Designing a nanobody against an HPt domain-containing protein from Geoalkalibacter

The site on this Geoalkalibacter HPt domain-containing protein poses a mixed chemical problem. Its helices present leucine, cysteine and valine alongside several acidic side chains, and an adjoining loop adds more negative charge. A binder has to cover nonpolar surface while leaving the nearby carboxylates with either water or a polar partner.

Target sequence: MIDLKGALAALEGDRELLQDCLVLLMEDLPLRFEEMRACLAAADLNQVGRIAHTVKGSVAVVGAVSLKKAAIDLEAACEKGQVLEARERFADLWRQWEELCRFLNEENFI

Starting nanobody (VHH, 124 residues): EVQLLESGGGEVQPGGSLRLSCAASGFTVSTATMSWYRQAPGKQREWVSTINRDGSTNYAESVKGRFTISRDNAKNTLYLQMSSLRAEDTAVYYCARRTISRDGGEISIVVDVWGQGTLVTVKP

A model of the two together, with the target as the first chain:
């Protein structure tokens, strides 16, 4: 689920600033996702959790409520040491991000 | 050195009008997202209005229809035209430049330059 209306509301209607944030997120998040993937393969849940916390803050800026919740769920799984749940939450987070990117590209928002 | 300097505040009767000015130096106002904020005594600072780089504008619901944000790029100055003023509009008004911060590796939106503020008092 892509929530563009929520994203605009979080930025008080500042579409240009939203676009700038989304461009930076599109540059930044793939690197963080690859970093988390490597950390998950090494079972380093502490590092996955720290990166998830940063992702949570960054996606909250654009009002991406579903992405924020997915990052919260991943962070929580990491805090509990639940490796299989963390892998599942990470895959869900990455999938939701890719859907948002596809939507933004199709709408020529970016 | 980046600076914002507000002026135009004062005392006004209910229903009156004031125009606030914000002179910018050290950067060009049309290259930034510019906002007005206000802080009433004992309250948290609250957003009032924004003008985007492309000139589009947005307003808080409490001021919509009464306040108009604008800029004069030749004078490098931001304005807030206030009309139909009410007692609840009494506050210190601040000019602000908004930018994206990557502090701590996290993307966030902050005000990176504040003016000193100008006091608007609407008499009871």

All structures here, and every gain, loss or tie, are computational estimates rather than measurements. Numbering runs sequentially along each chain, not by an antibody scheme.

In the starting model, the binder's CDR2 sits by the target's Glu12–Asp14 loop and the helix that follows, while CDR3 lies across the nonpolar helical surface. Each trial makes one mutation in the working design, meaning the best binder so far.

1. Arg53Ile replaces a CDR2 arginine that forms salt bridges with target Glu16 and Asp20, rests against Glu16 and hydrogen-bonds to it through the backbone. The prediction is a binder likely looser than the working design. The variant cannot be placed reliably on the target, so its contacts are unknown, but isoleucine has no charge with which to keep the salt bridges.

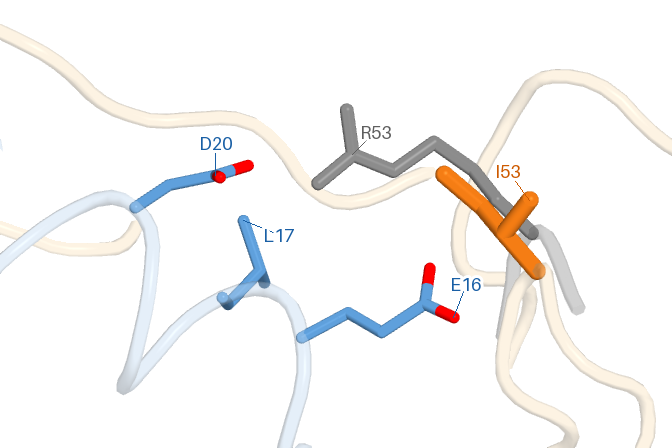
Arg53Ile beside target Glu16, Leu17 and Asp20, with the old side chain in gray, the new one in orange and target residues in blue. These views use one predicted model apiece and draw its polar contacts as dashes; the description keeps to bonds found in a majority of the models.

2. Gly105Pro changes a CDR3 glycine whose backbone hydrogen-bonds to target Arg32. Following this mutation, the modelled complex shows impaired binding. Its geometry is too uncertain to read contacts from. Proline restricts the backbone and lacks an amide hydrogen, so it may prevent a loop shape that glycine allows.

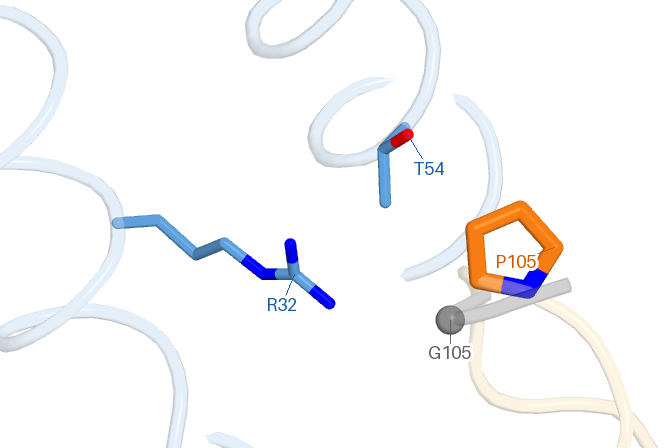
Gly105Pro with target Arg32 and Thr54.

3. Thr33Tyr enlarges a CDR1 residue that only grazes target Asp14. The mutation leaves the predicted hold on the target tighter, and it is carried forward. Tyr33 lies against target Leu17 and hydrogen-bonds to Asp20, while the binder's framework Trp47 gains a hydrogen bond to target Glu12. Tyrosine probably suits this spot because its ring covers a leucine while its hydroxyl reaches the neighbouring carboxylate.

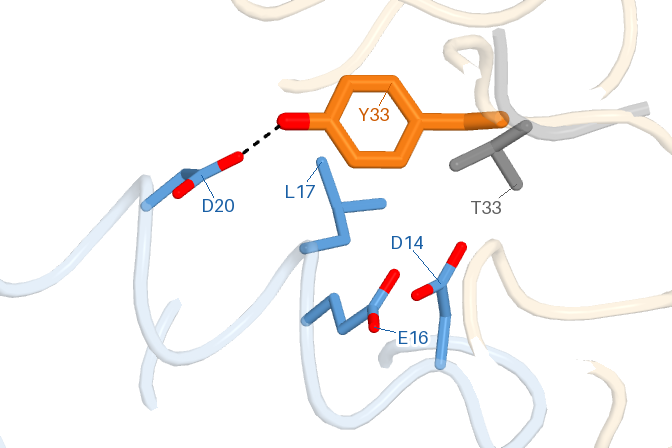
Thr33Tyr with target Asp14, Glu16, Leu17 and Asp20.

4. Asn52Ser shortens a CDR2 residue that touches target Asp14 and, in the current model, hydrogen-bonds to the backbone of target Gly13. With this mutation, affinity is expected to increase, and Ser52 joins the working design. The serine hydrogen-bonds directly to Asp14, although binder Arg53 loses its close packing against target Glu16. A small hydroxyl side chain seems to fit this loop better than the longer amide.

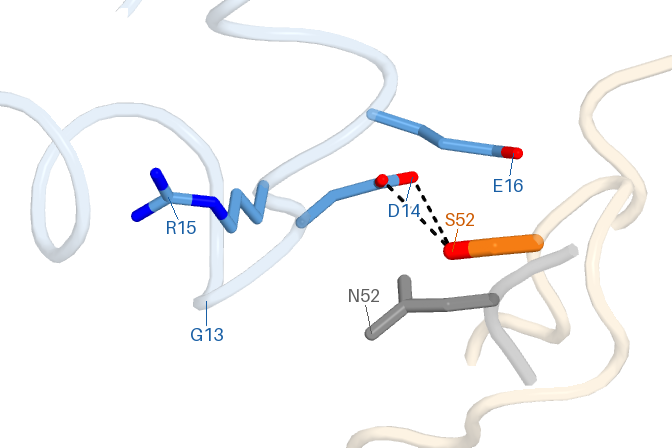
Asn52Ser with target Gly13, Asp14, Arg15 and Glu16.

5. Glu106Phe puts an aromatic ring in place of a CDR3 glutamate that rests on target Thr54 and Gly57. The change seems to hurt predicted binding. Phenylalanine touches the same residues, so the contacts do not explain the loss.

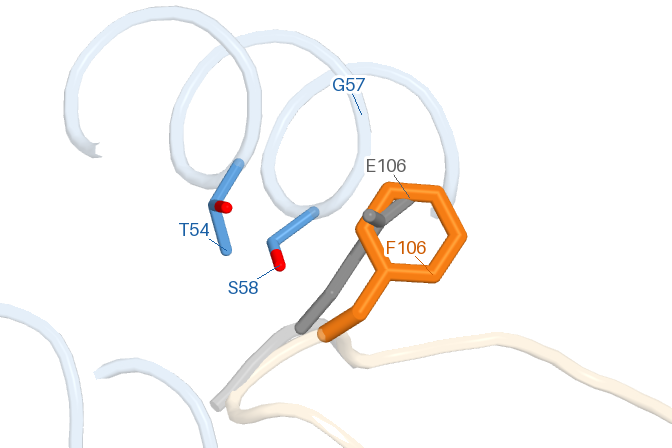
Glu106Phe with target Thr54, Gly57 and Ser58.

6. Tyr33Val removes the CDR1 ring that covers target Leu17 and the hydroxyl that bonds to Asp20. With valine in place, computed binding is much weaker than for the working design. Val33 touches target Asp14 and Leu17 but offers Asp20 no hydrogen bond. Elsewhere, binder Trp47 loses its bond to target Glu12, Arg102 its salt bridge to target Glu27, and Glu106 its contact with target Thr54. Binder Arg53 regains packing against target Glu16 and Gly105 its bond to target Arg32, apparently without making up the difference. Nonpolar contact with Leu17 alone seems insufficient here.

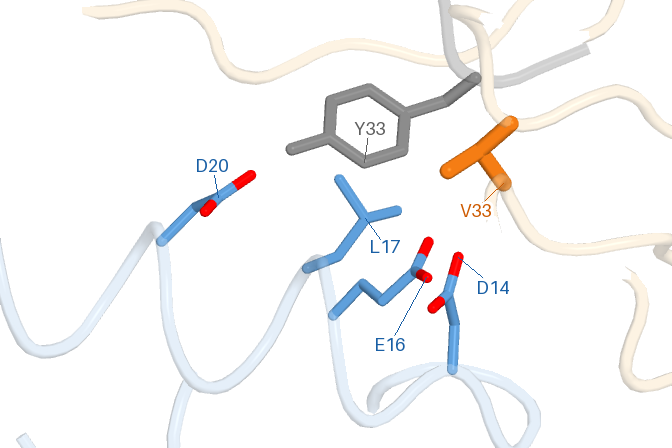
Tyr33Val with target Asp14, Glu16, Leu17 and Asp20.

7. Arg53Met swaps the CDR2 arginine paired with target Glu16 and Asp20 for a long, neutral side chain. This binder is predicted to be looser than the working design. Met53 keeps the backbone hydrogen bond to Glu16 and lies against that residue, and binder Tyr33 gains packing against Asp20, but the salt bridges are gone. Length and flexibility apparently cannot substitute for charge.

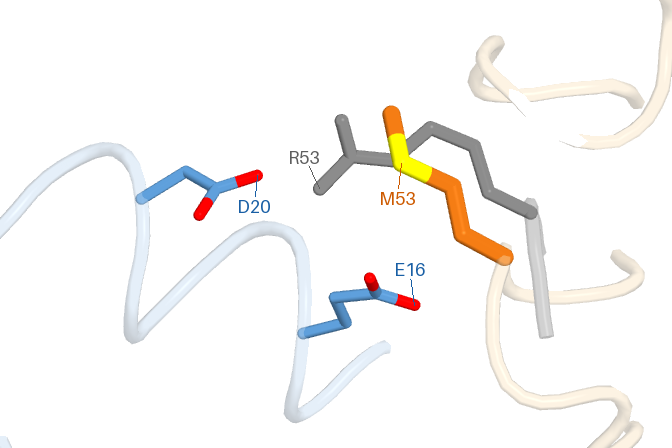
Arg53Met with target Glu16 and Asp20.

8. Arg53Leu places a branched hydrocarbon at the same position, where arginine bridges target Glu16 and Asp20. Following the swap, the complex shows poorer computed binding. Leucine makes the same contacts as methionine, and binder Thr50 picks up a hydrogen bond to target Glu12. Since isoleucine, methionine and leucine all fall short, the simplest inference is that this acidic patch favors a positive partner.

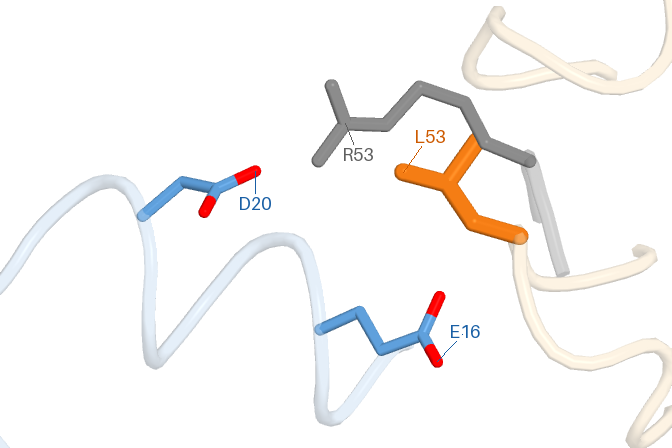
Arg53Leu with target Glu16 and Asp20.

9. Ile107Gly strips the side chain from a CDR3 residue that nestles against target Leu24, Leu25 and Ser58 and makes a backbone hydrogen bond to Ser58. It leaves the modelled grip far looser than that of the working design. No dependable bound arrangement emerges. Likely costs are the uncovered leucines and a more flexible loop.

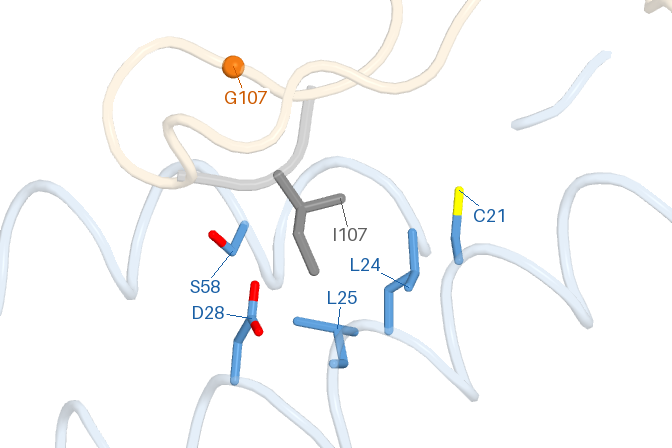
Ile107Gly, overlaid on the working design's pose, with target Cys21, Leu24, Leu25, Asp28 and Ser58.

10. Ile100Pro alters a CDR3 isoleucine that spans target Leu17, Asp20, Cys21 and Leu24 along one helix. In this case, affinity is predicted to drop sharply. Proline reaches only Leu17 and Cys21. Binder Arg102 also loses contact with target Leu24, while Tyr33 gains contact with target Asp14. Reduced coverage of the helix is a plausible cause, though proline may also distort the loop.

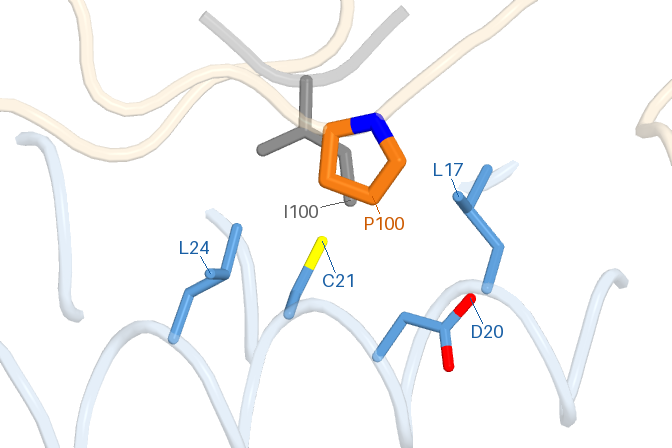
Ile100Pro with target Leu17, Asp20, Cys21 and Leu24.

11. Asp54Tyr replaces a CDR2 aspartate that touches target Glu16 and hydrogen-bonds to it through the backbone, bringing like charges close together. By the prediction, the change appears to harm binding. Tyr54 still touches Glu16, but the backbone bond disappears, as does the bond from binder Ser52 to target Asp14. The bulky ring may unsettle CDR2 enough to outweigh any relief from charge repulsion.

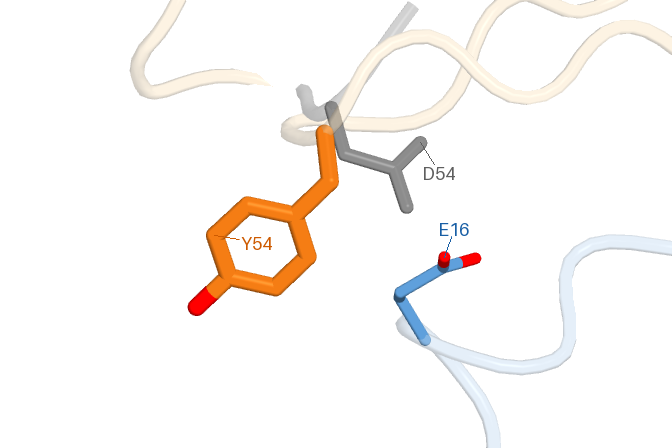
Asp54Tyr with target Glu16.

12. Ile107Ala leaves a methyl group where the CDR3 isoleucine meets target Leu24, Leu25 and Ser58. With alanine in place, predicted binding is far weaker than for the working design. The placement of this variant is uncertain, so no new contacts can be assigned. Alanine is less flexible than glycine yet also loses heavily, which points to missing nonpolar bulk as the shared problem.

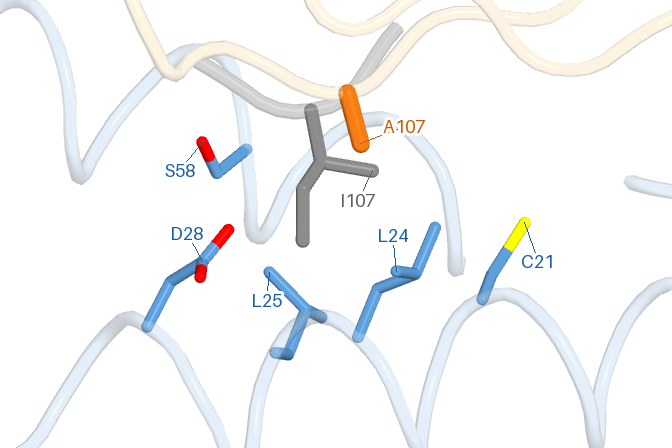
Ile107Ala with target Cys21, Leu24, Leu25, Asp28 and Ser58.

13. Asn58Gln lengthens a CDR2 amide that contacts target Glu12 and Gly13 and hydrogen-bonds to the Gly13 backbone. The modelled binder is likely on par with the working design, which keeps Asn58. Glutamine retains only the packing against Gly13, suggesting that the hydrogen bond contributes little overall.

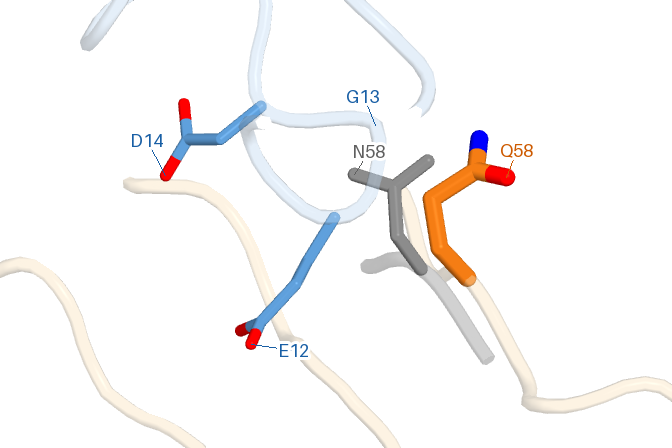
Asn58Gln with target Glu12, Gly13 and Asp14.

14. Arg98Ile removes a CDR3 arginine that forms a salt bridge with target Glu12. The mutation leaves the computed hold tighter, and Ile98 enters the working design. The isoleucine itself makes no consistent contact with the target, and binder Trp47 loses its hydrogen bond to Glu12. However, binder Tyr33 now lies against target Glu16 and hydrogen-bonds to the backbone of Glu16 and Leu17. The benefit may therefore be indirect, with the shorter side chain letting the tyrosine settle against the helix.

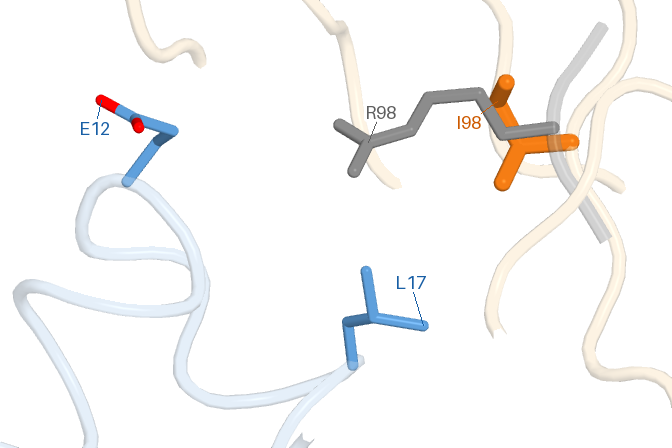
Arg98Ile with target Glu12 and Leu17.

15. Tyr33Trp enlarges the CDR1 aromatic that now covers target Glu16 and Leu17 and hydrogen-bonds to their backbone and to Asp20. Following this mutation, the complex shows reduced binding in the model. Tryptophan touches Glu16, Leu17 and Asp20 and forms a hydrogen bond to Glu16, but lacks tyrosine's bonds to the backbone and to Asp20. Binder Asp54 also loses its backbone bond to target Glu16. A well-placed hydroxyl probably matters more here than ring area.

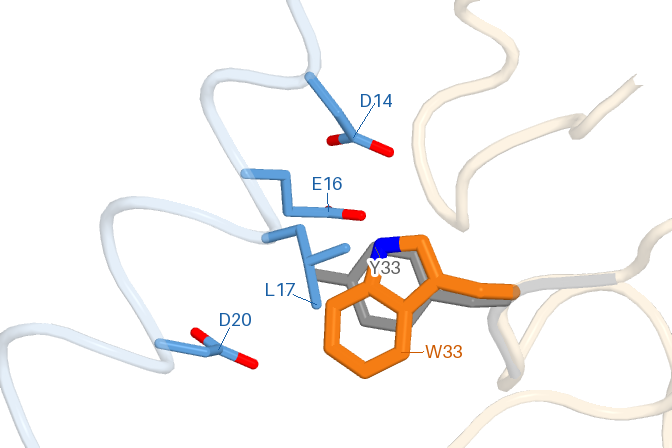
Tyr33Trp with target Asp14, Glu16, Leu17 and Asp20.

16. Ser108Thr adds a methyl group to a CDR3 residue that just brushes target Val61. Predicted affinity stays about where it is, and the working design keeps serine. Threonine's contact with Val61 is equally marginal, which probably explains the tie, although binder Tyr33 gains a contact with target Asp14.

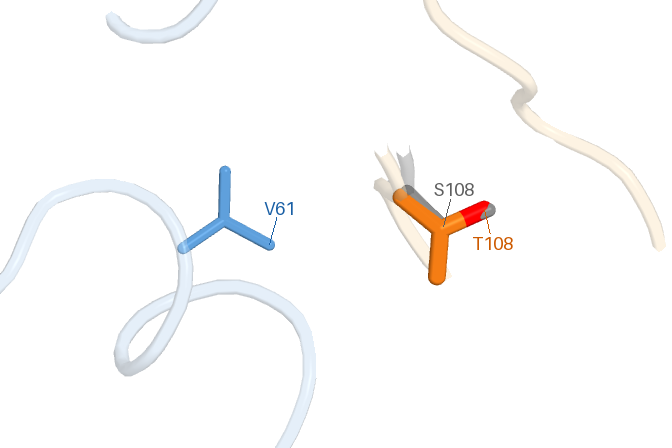
Ser108Thr with target Val61.

17. Ser52Lys puts a long, positive side chain where the CDR2 serine hydrogen-bonds to target Asp14. The change seems to hurt computed binding badly. Lysine touches Asp14 without forming a hydrogen bond or salt bridge. Binder Arg53 loses its backbone bond to target Glu16, and Asn58 its packing against target Gly13. The position is probably too cramped for lysine, despite its complementary charge.

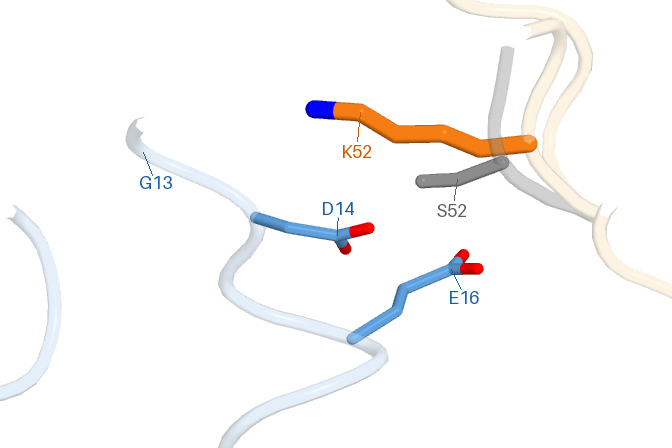
Ser52Lys with target Gly13, Asp14 and Glu16.

The best design overall is Thr33Tyr/Asn52Ser/Arg98Ile. It is predicted to bind far better than the starting nanobody, and its interface is modelled with confidence.

Final sequence: EVQLLESGGGEVQPGGSLRLSCAASGFTVSTAYMSWYRQAPGKQREWVSTISRDGSTNYAESVKGRFTISRDNAKNTLYLQMSSLRAEDTAVYYCARITISRDGGEISIVVDVWGQGTLVTVKP

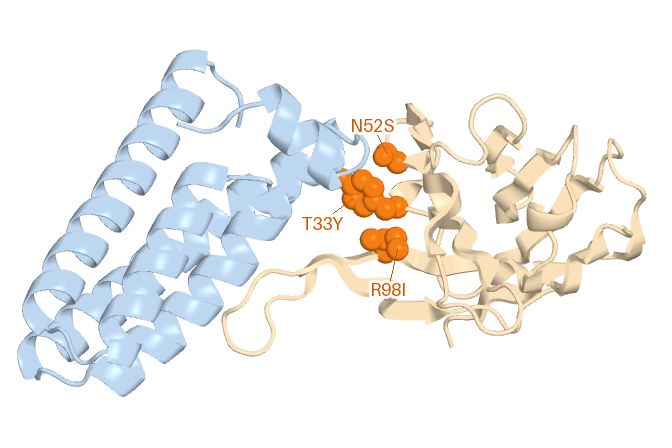
The whole final complex, with the target in pale blue, the binder in pale orange and the Thr33Tyr/Asn52Ser/Arg98Ile side chains as orange spheres.

On the target's nonpolar surface, the predictions favor substantial aliphatic side chains from CDR3. Binder Ile100 covers the helix from target Leu17 to Leu24, and Ile107 covers target Leu24, Leu25 and Ser58. Binder Ile109 adds contact with target Leu17, Cys21 and Val61, and Arg102 pairs with target Glu27 and Asp28, though neither position is tested by mutation.

Along the acidic edge, they favor precisely placed polar groups: a tyrosine at binder position 33 that covers target Leu17 and bonds to Asp20, a small serine at 52 for target Asp14, and an arginine at 53 for target Glu16 and Asp20. Not every acid needs a positive partner, since isoleucine is preferred at binder position 98 even at the cost of a salt bridge.

The predictions argue against shrinking binder Ile107, proline at 100 or 105, nonpolar replacements at 53, valine or tryptophan at 33, lysine at 52, tyrosine at 54 and phenylalanine at 106. Conservative changes at 58 and 108 appear tolerated but bring no predicted gain.